Student: What is the target, and where does the binder sit?

Tutor: It is YgiN, a bacterial quinol monooxygenase. The binder, a nanobody, sits where helices meet strands. No experiments lie behind this: structures and binding outcomes alike are predictions.

Student: Here are the sequences, numbered sequentially rather than by an antibody scheme.

Target: MVTVVAKVVANKNSIEAVKAELLKLVAPTRKEAGCIEYRLHQDNTDPATFIFYENWESMEHLGQHMESPHFKAYIAAVDGLVADKTVHLMTEL

Starting binder: QVQLVESGGGLVQAGGSLRLSCAASRRIDDKYAMAWFRQAPGKEREFVAKINDIVNRITYGDSVKGRFTISRDKGKNTVYLQMDSLKPEDTAVYYCAAGDFFWAGSGASQYDYWGQGTQVTVSS

The two are predicted to dock like this:
């Protein structure tokens, strides 16, 4: 099992556009093989900051997700609209 | 800072083969996916191939699938593009690129580091 925390910070003038694209990911991703958990959050203080909390059965399933049509569409749609992106791949202790 | 230097370009007859190399100026750790892009005169930069060791994935553009092979040495400082069954339409400047393993896909804007390019010319 691999845990993913992915942070996306939208440009100030693109918050609603980025939020809309991130929301589009949720339903298709939850239908993927190996998706255990896929939850999108917005920071309570900084509305430009969004965090995905994810659990996948394997690194292979995560890799398949990253090549999915919905993930590729998301990446293309937010290109140039985000100020910062980070990701942590983690193991539960 | 990562500097990327391509080599191995040249002139080759249609049906021939070339192997491109991309040397990184320092160790590329497990944070990067590596890709090849190409740009023909008057065209946009086109995705060719990506190798992502972190999730064990290799991806090819449709126009090169089955003919080109991307690979990486175990030291992860050098990426290769083996180009077989070359066609005149493969003529372009070929660029090596590095981007975040999670975020960099097939779009050129998703890559942070770029080489200067190496010319490949395929004659009929």
């Amino acid at each position: 099992m691999v845990t993913v925390v992915a942070k996306v910070v939208a440009n100030k003038n693109s918050i609603e556009a980025v939020k809309a694209e991130l929301l589009k990911l949720v339903a298709p991703t939850r239908k993927e093989a190996g998706c255990i958990e896929y939850r999108l959050h917005q920071d309570n203080t900084d509305p430009a900051t969004f965090i995905f909390y994810e659990n996948w059965e394997s690194m292979e399933h995560l890799g398949q997700h990253m090549e999915s049509p919905h993930f590729k569409a998301y990446i293309a749609a937010v290109d140039g609209l985000v100020a910062d992106k980070t990701v942590h791949l983690m193991t539960e202790l | 800072q990562v500097q990327l230097v391509e080599s191995g370009g040249g002139l080759v007859q249609a049906g021939g083969s070339l192997r491109l190399s991309c040397a990184a100026s320092r160790r590329i750790d497990d944070k990067y996916a590596m890709a090849w892009f190409r740009q023909a005169p008057g065209k946009e930069r086109e995705f060719v191939a990506k190798i992502n060791d972190i999730v064990n994935r290799i991806t090819y553009g449709d126009s090169v699938k089955g003919r080109f092979t991307i690979s990486r040495d175990k030291g992860k400082n050098t990426v290769y593009l083996q180009m077989d069954s070359l066609k005149p339409e493969d003529t372009a400047v070929y660029y090596c690129a590095a981007g975040d393993f999670f975020w960099a896909g097939s779009g050129a804007s998703q890559y942070d580091y770029w080489g200067q390019g190496t010319q490949v010319t395929v004659s009929s």

Call the best design so far the template. Does the design with Asn52 to Leu, Thr59 to Asp and Ser109 to Lys outperform it?

Tutor: No, it is predicted to underperform badly. In the binder's CDR2, Thr59 hydrogen-bonds to target Glu67, whereas Asp brings a like charge, probably repelling it. Leu52, like Asn, only grazes target Met66, and Lys109 in CDR3 loses a faint touch on target Asp79. No mutation is isolated.

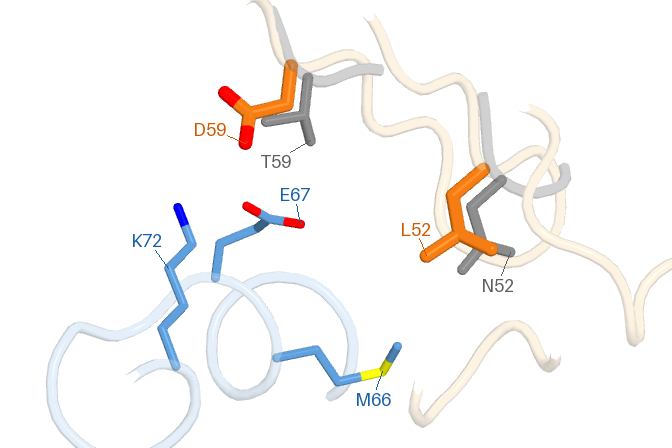
Thr59 to Asp and Asn52 to Leu near target Met66, Glu67 and Lys72, with old side chains gray, new ones orange and target residues blue. Throughout, dashed lines are the polar contacts of just the one model drawn; the text goes by what most predictions agree on, which may be fewer bonds.

Student: What is the net effect of Phe102 to Tyr, in CDR3?

Tutor: No net effect on predicted binding. The ring stays against target Met66, Phe71 and Val87, adding Val4 and a hydrogen bond to Glu54. The cost of burying a hydroxyl may cancel that bond.

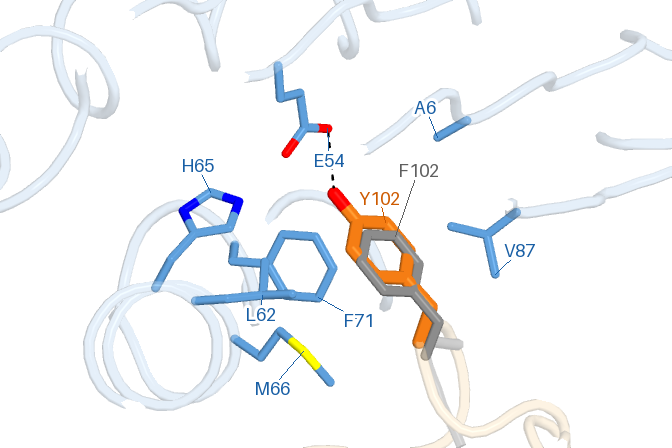
Phe102 to Tyr near target Glu54, Met66 and Phe71.

Student: Do Thr59 to Ile and Phe101 to Val make the binder stick better?

Tutor: No, predicted binding is much worse, with no reliable placement. The template's hydrogen bond to target Glu67 cannot form with Ile, and Val may be too short to replace CDR3's Phe101 against target Val87 and Leu89.

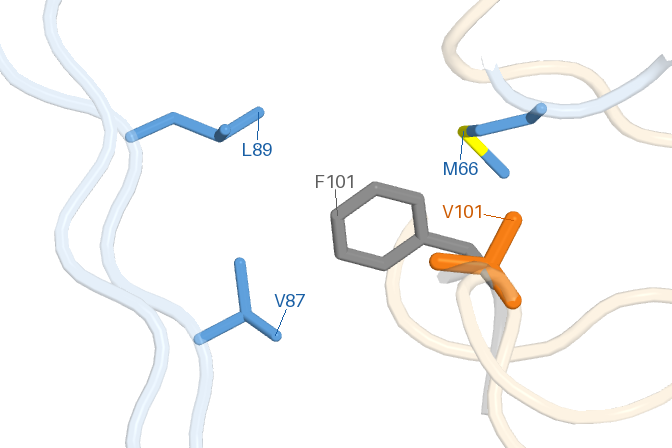
Phe101 to Val near target Met66, Val87 and Leu89.

Student: Is Trp103 to Asp, also in CDR3, worse than the template?

Tutor: Yes, far worse in the prediction, and the binding pose becomes uncertain. Trp lies against target Tyr74, Ile75 and Lys85. A small, charged side chain presumably cannot replace that broad, mostly nonpolar contact.

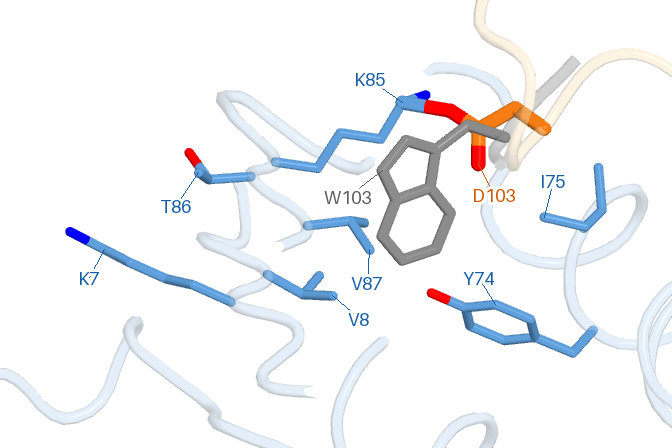
Trp103 to Asp near target Tyr74, Ile75 and Lys85.

Student: Is binding gained or reduced with Phe101 to Glu and Ser109 to Asn?

Tutor: Reduced, by prediction. Asn109 hydrogen-bonds to target Asp79, but Glu101 leaves target Val87 and Leu89, and the binder's Phe102 loses target Phe71. Putting charge beside a greasy patch is the likelier cause.

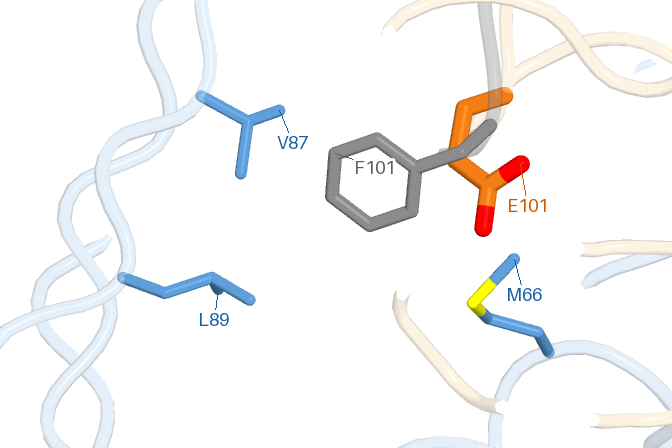
Phe101 to Glu near target Met66, Val87 and Leu89.

Student: Would Phe101 to Leu with Phe102 to Tyr bind less well?

Tutor: Yes, far less well is the expectation, and no convincing complex emerges. Tyr102 alone is neutral, so suspicion falls on losing the ring against target Val87 and Leu89, or on the pairing.

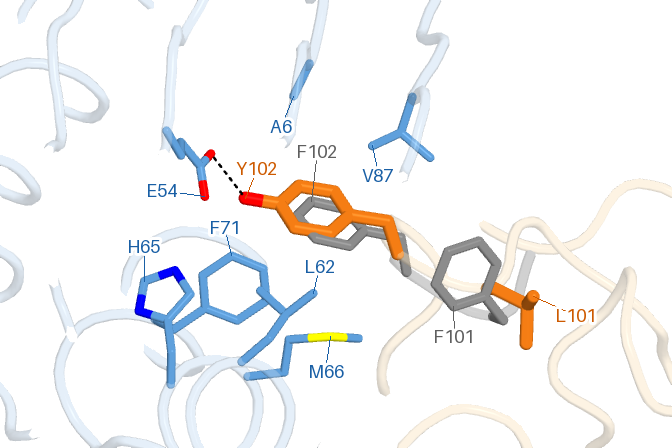
Phe101 to Leu and Phe102 to Tyr near target Met66, Phe71 and Val87.

Student: Does Thr59 to Val outperform the template?

Tutor: No, they are predicted to perform alike. Val has Thr's shape and rests against target Glu67 without the hydrogen bond, which therefore seems dispensable.

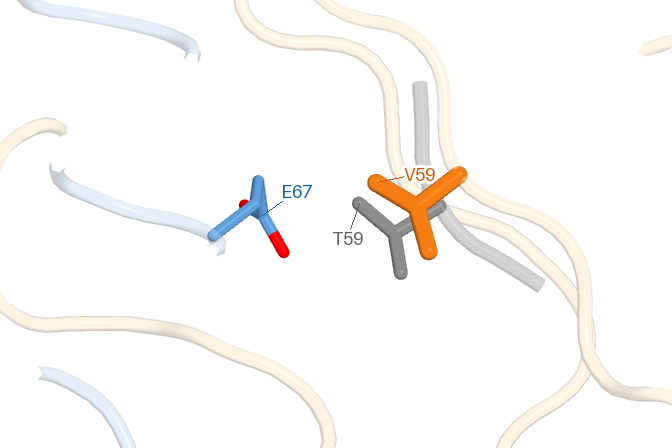
Thr59 to Val beside target Glu67.

Student: What is the net effect of Phe101 to Met?

Tutor: A net loss in predicted binding. Met keeps target Leu89 but loses Val87. Being hydrophobic seems insufficient here; a flat ring probably covers the patch better than a flexible chain.

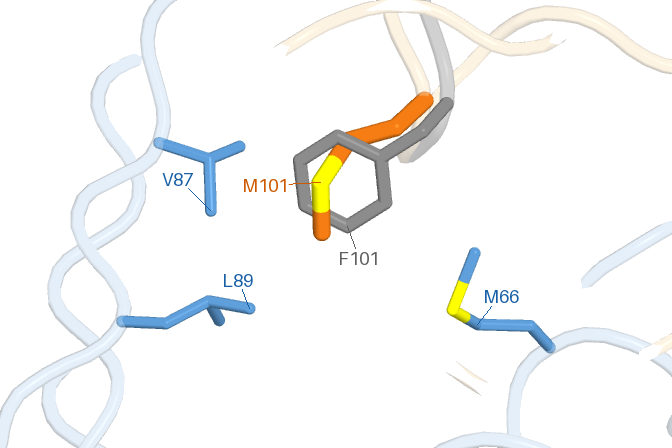
Phe101 to Met near target Val87 and Leu89.

Student: Does Phe102 to Met improve binding?

Tutor: No, modelled binding stays roughly level. Met keeps target Met66, Phe71 and Val87, so this position apparently needs no ring. Other contacts shift, and the binder's Lys50 loses its salt bridge to target Glu67.

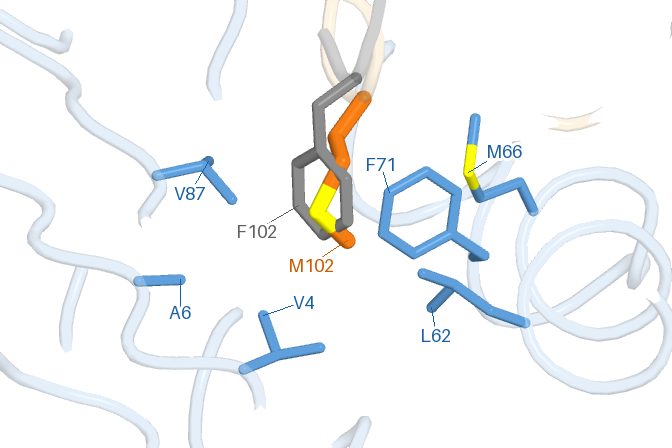
Phe102 to Met near target Met66, Phe71 and Val87.

Student: Is Gln110 to Asn, in CDR3, worse than the template?

Tutor: No, it is predicted to be better, and becomes the template. Gln only brushes target Ile75, while the shorter Asn hydrogen-bonds to target Lys85, plausibly explaining the gain.

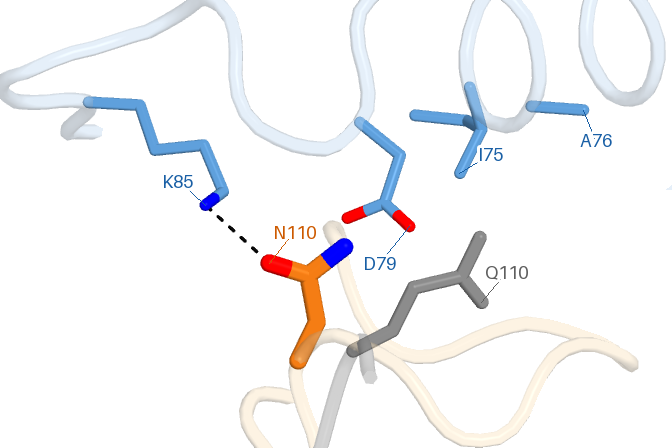
Gln110 to Asn near target Ile75 and Lys85.

Student: On this template, is binding gained or reduced with Phe102 to Tyr?

Tutor: Neither, in the prediction. Tyr adds contact with target Ala6 and again hydrogen-bonds to Glu54, without evident benefit. Phe stays.

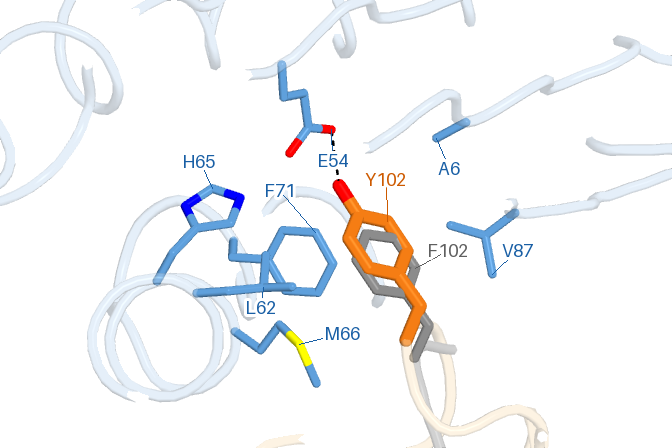
Phe102 to Tyr near target Ala6, Glu54 and Phe71.

Student: Would Val55 to Phe, in CDR2, bind less well?

Tutor: No, it is expected to bind about as well. Val already meets target Leu62, Gly63 and Met66, and Phe extends to Met59 and Leu89. The contacts don't explain why that brings no gain.

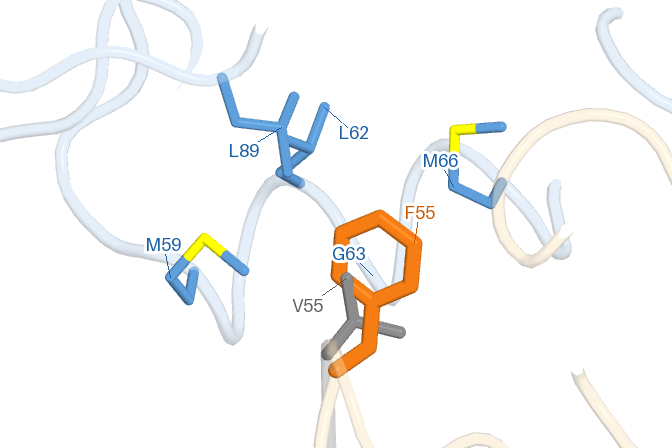
Val55 to Phe near target Met59, Leu62, Met66 and Leu89.

Student: Does Phe101 to Trp outperform the template?

Tutor: Yes, it is predicted to, and it is carried forward. Trp keeps target Met66, Val87 and Leu89 and also reaches Leu62, although the binder's Val55 loses Met66. The larger ring likely fills this hydrophobic patch more fully.

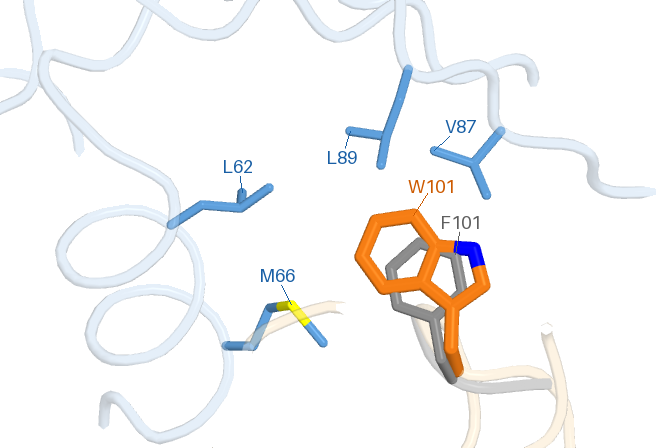
Phe101 to Trp near target Leu62, Met66, Val87 and Leu89.

Student: What is the net effect of Arg57 to Thr, Gly105 to Ser and Gly107 to Leu?

Tutor: A net gain in predicted binding, so all are kept. In CDR2, Thr57 retains target Gly63 and Glu67 but drops Gln64. In CDR3, where neither glycine had a lasting contact, Ser105 skims target Lys72 and Ile75, and Leu107 settles against Ala76 and Asp79. The binder's Asn110 loses its hydrogen bond to target Lys85. Added helix coverage may help, but credit cannot be divided.

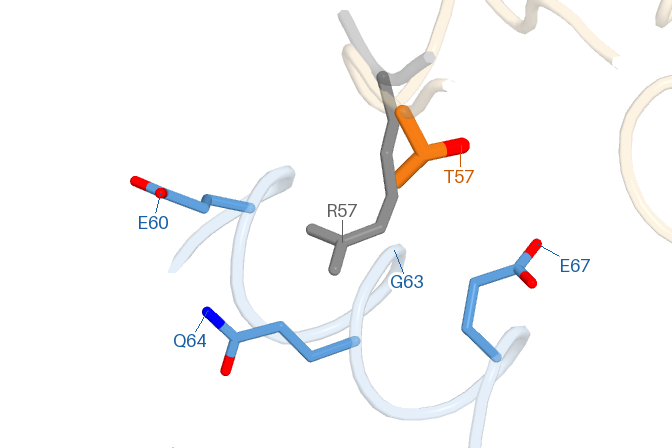
Arg57 to Thr near target Gly63, Gln64 and Glu67.

Student: Do Val55 to Ile, Trp103 to Leu and Ser109 to Trp improve binding?

Tutor: No, predicted binding falls sharply, and the binder cannot be placed reliably. In the template, Trp103 spans target Ala6, Val8, Tyr74 and Lys85 through Val87, while Ser109 hydrogen-bonds to target Asp79. Losing either could hurt, and Ile55 is not tested separately.

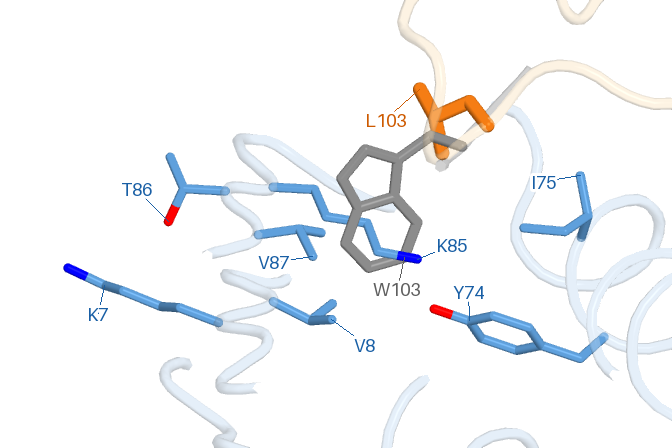
Trp103 to Leu near target Val8, Tyr74, Lys85 and Val87.

Student: Is Ile54 to Leu with Ser106 to Leu worse than the template?

Tutor: No, the pair is predicted to be better, giving a new template. In CDR2, Leu54 nestles against target Met59 and Leu89, which Ile hardly reached. In CDR3, Leu106 meets target Lys72, where Ser had no stable partner. Either could contribute nonpolar contact.

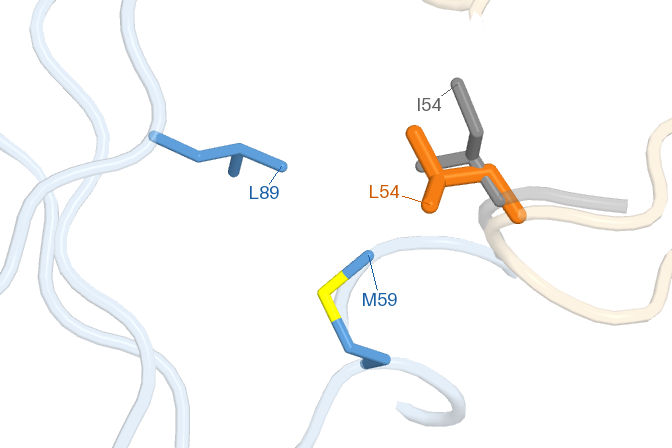
Ile54 to Leu near target Met59 and Leu89.

Student: Is binding now gained or reduced with Phe102 to Tyr?

Tutor: Neither; predicted binding is essentially unchanged. Tyr adds target Val4, Ala6 and the hydrogen bond to Glu54. Once more, extra contacts need not mean an advantage.

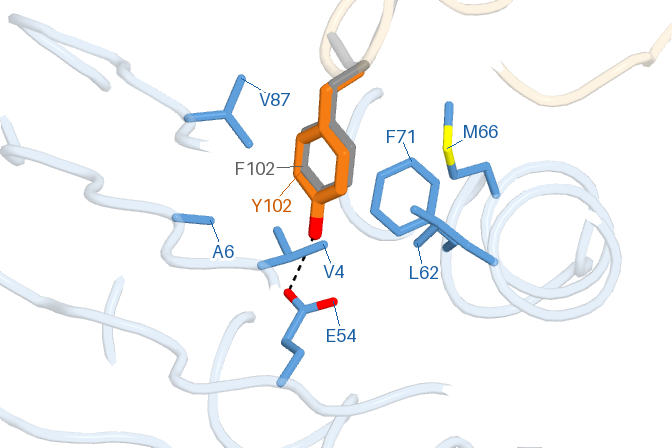
Phe102 to Tyr near target Val4, Ala6 and Glu54.

Student: Would Leu107 to Gln bind less well?

Tutor: No, about as well, by prediction. Gln keeps target Ala76 and loses Asp79, suggesting that this position need not be hydrophobic. The template keeps Leu.

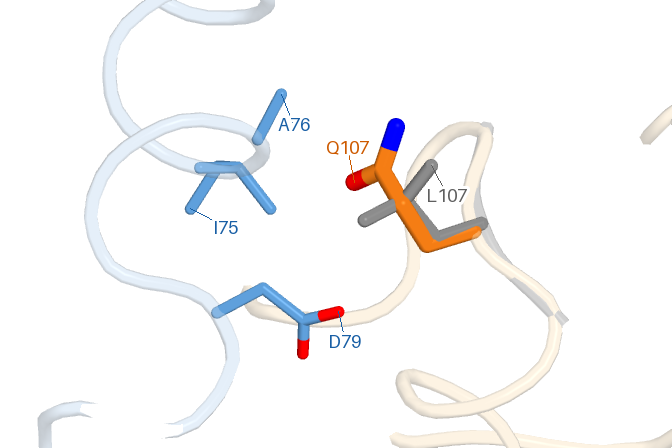
Leu107 to Gln near target Ala76 and Asp79.

Student: Does the design with Lys50 to Arg, Phe102 to His and Leu107 to Met outperform the template?

Tutor: No, it is predicted to underperform. Arg50 in CDR2 preserves the salt bridge to target Glu67, and His102 and Met107 keep their predecessors' partners. However, the binder's Trp103 shifts from target Ala6 and Val8 toward Val78 and Val82. That shift, or polar His in hydrophobic surroundings, may be responsible.

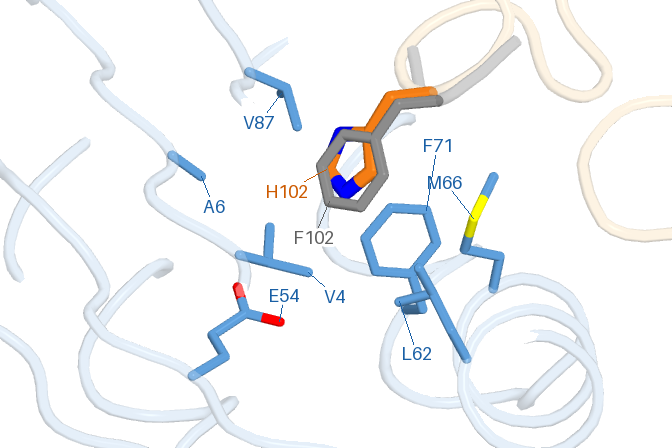
Phe102 to His near target Met66, Phe71 and Val87.

Student: Which design is best overall?

Tutor: The one carrying Ile54 to Leu, Arg57 to Thr, Phe101 to Trp, Gly105 to Ser, Ser106 to Leu, Gly107 to Leu and Gln110 to Asn. It is predicted to bind far better than the start, with a confidently modelled interface.

Final binder: QVQLVESGGGLVQAGGSLRLSCAASRRIDDKYAMAWFRQAPGKEREFVAKINDLVNTITYGDSVKGRFTISRDKGKNTVYLQMDSLKPEDTAVYYCAAGDWFWASLLASNYDYWGQGTQVTVSS

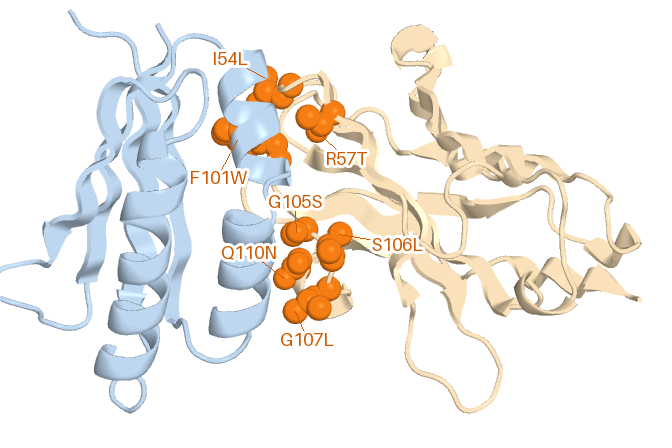
The final complex, with target pale blue, binder pale orange and side chains differing from the start as orange spheres.

Student: What does this target want from a binder?

Tutor: The predictions favor a hydrophobic CDR3 core. That means a large aromatic at binder position 101, preferably Trp, against target Leu62, Met66, Val87 and Leu89; Phe, Tyr or Met at 102, against target Phe71; and Trp103 bridging target Tyr74 and the strands.

Around that core, they favor designs with Leu54 and Val55 covering target Met59, Leu62 and Leu89, and Leu106 and Leu107 along the helix from target Lys72 to Ala76, though these lack individual proof. Polar partners complete the interface: Lys50 and Thr59 for target Glu67, and Ser109 for target Asp79. Asn110 is favored too, although its hydrogen bond does not persist.

They disfavor designs with smaller or acidic side chains at binder positions 101 and 103, and probably negative charge facing target Glu67.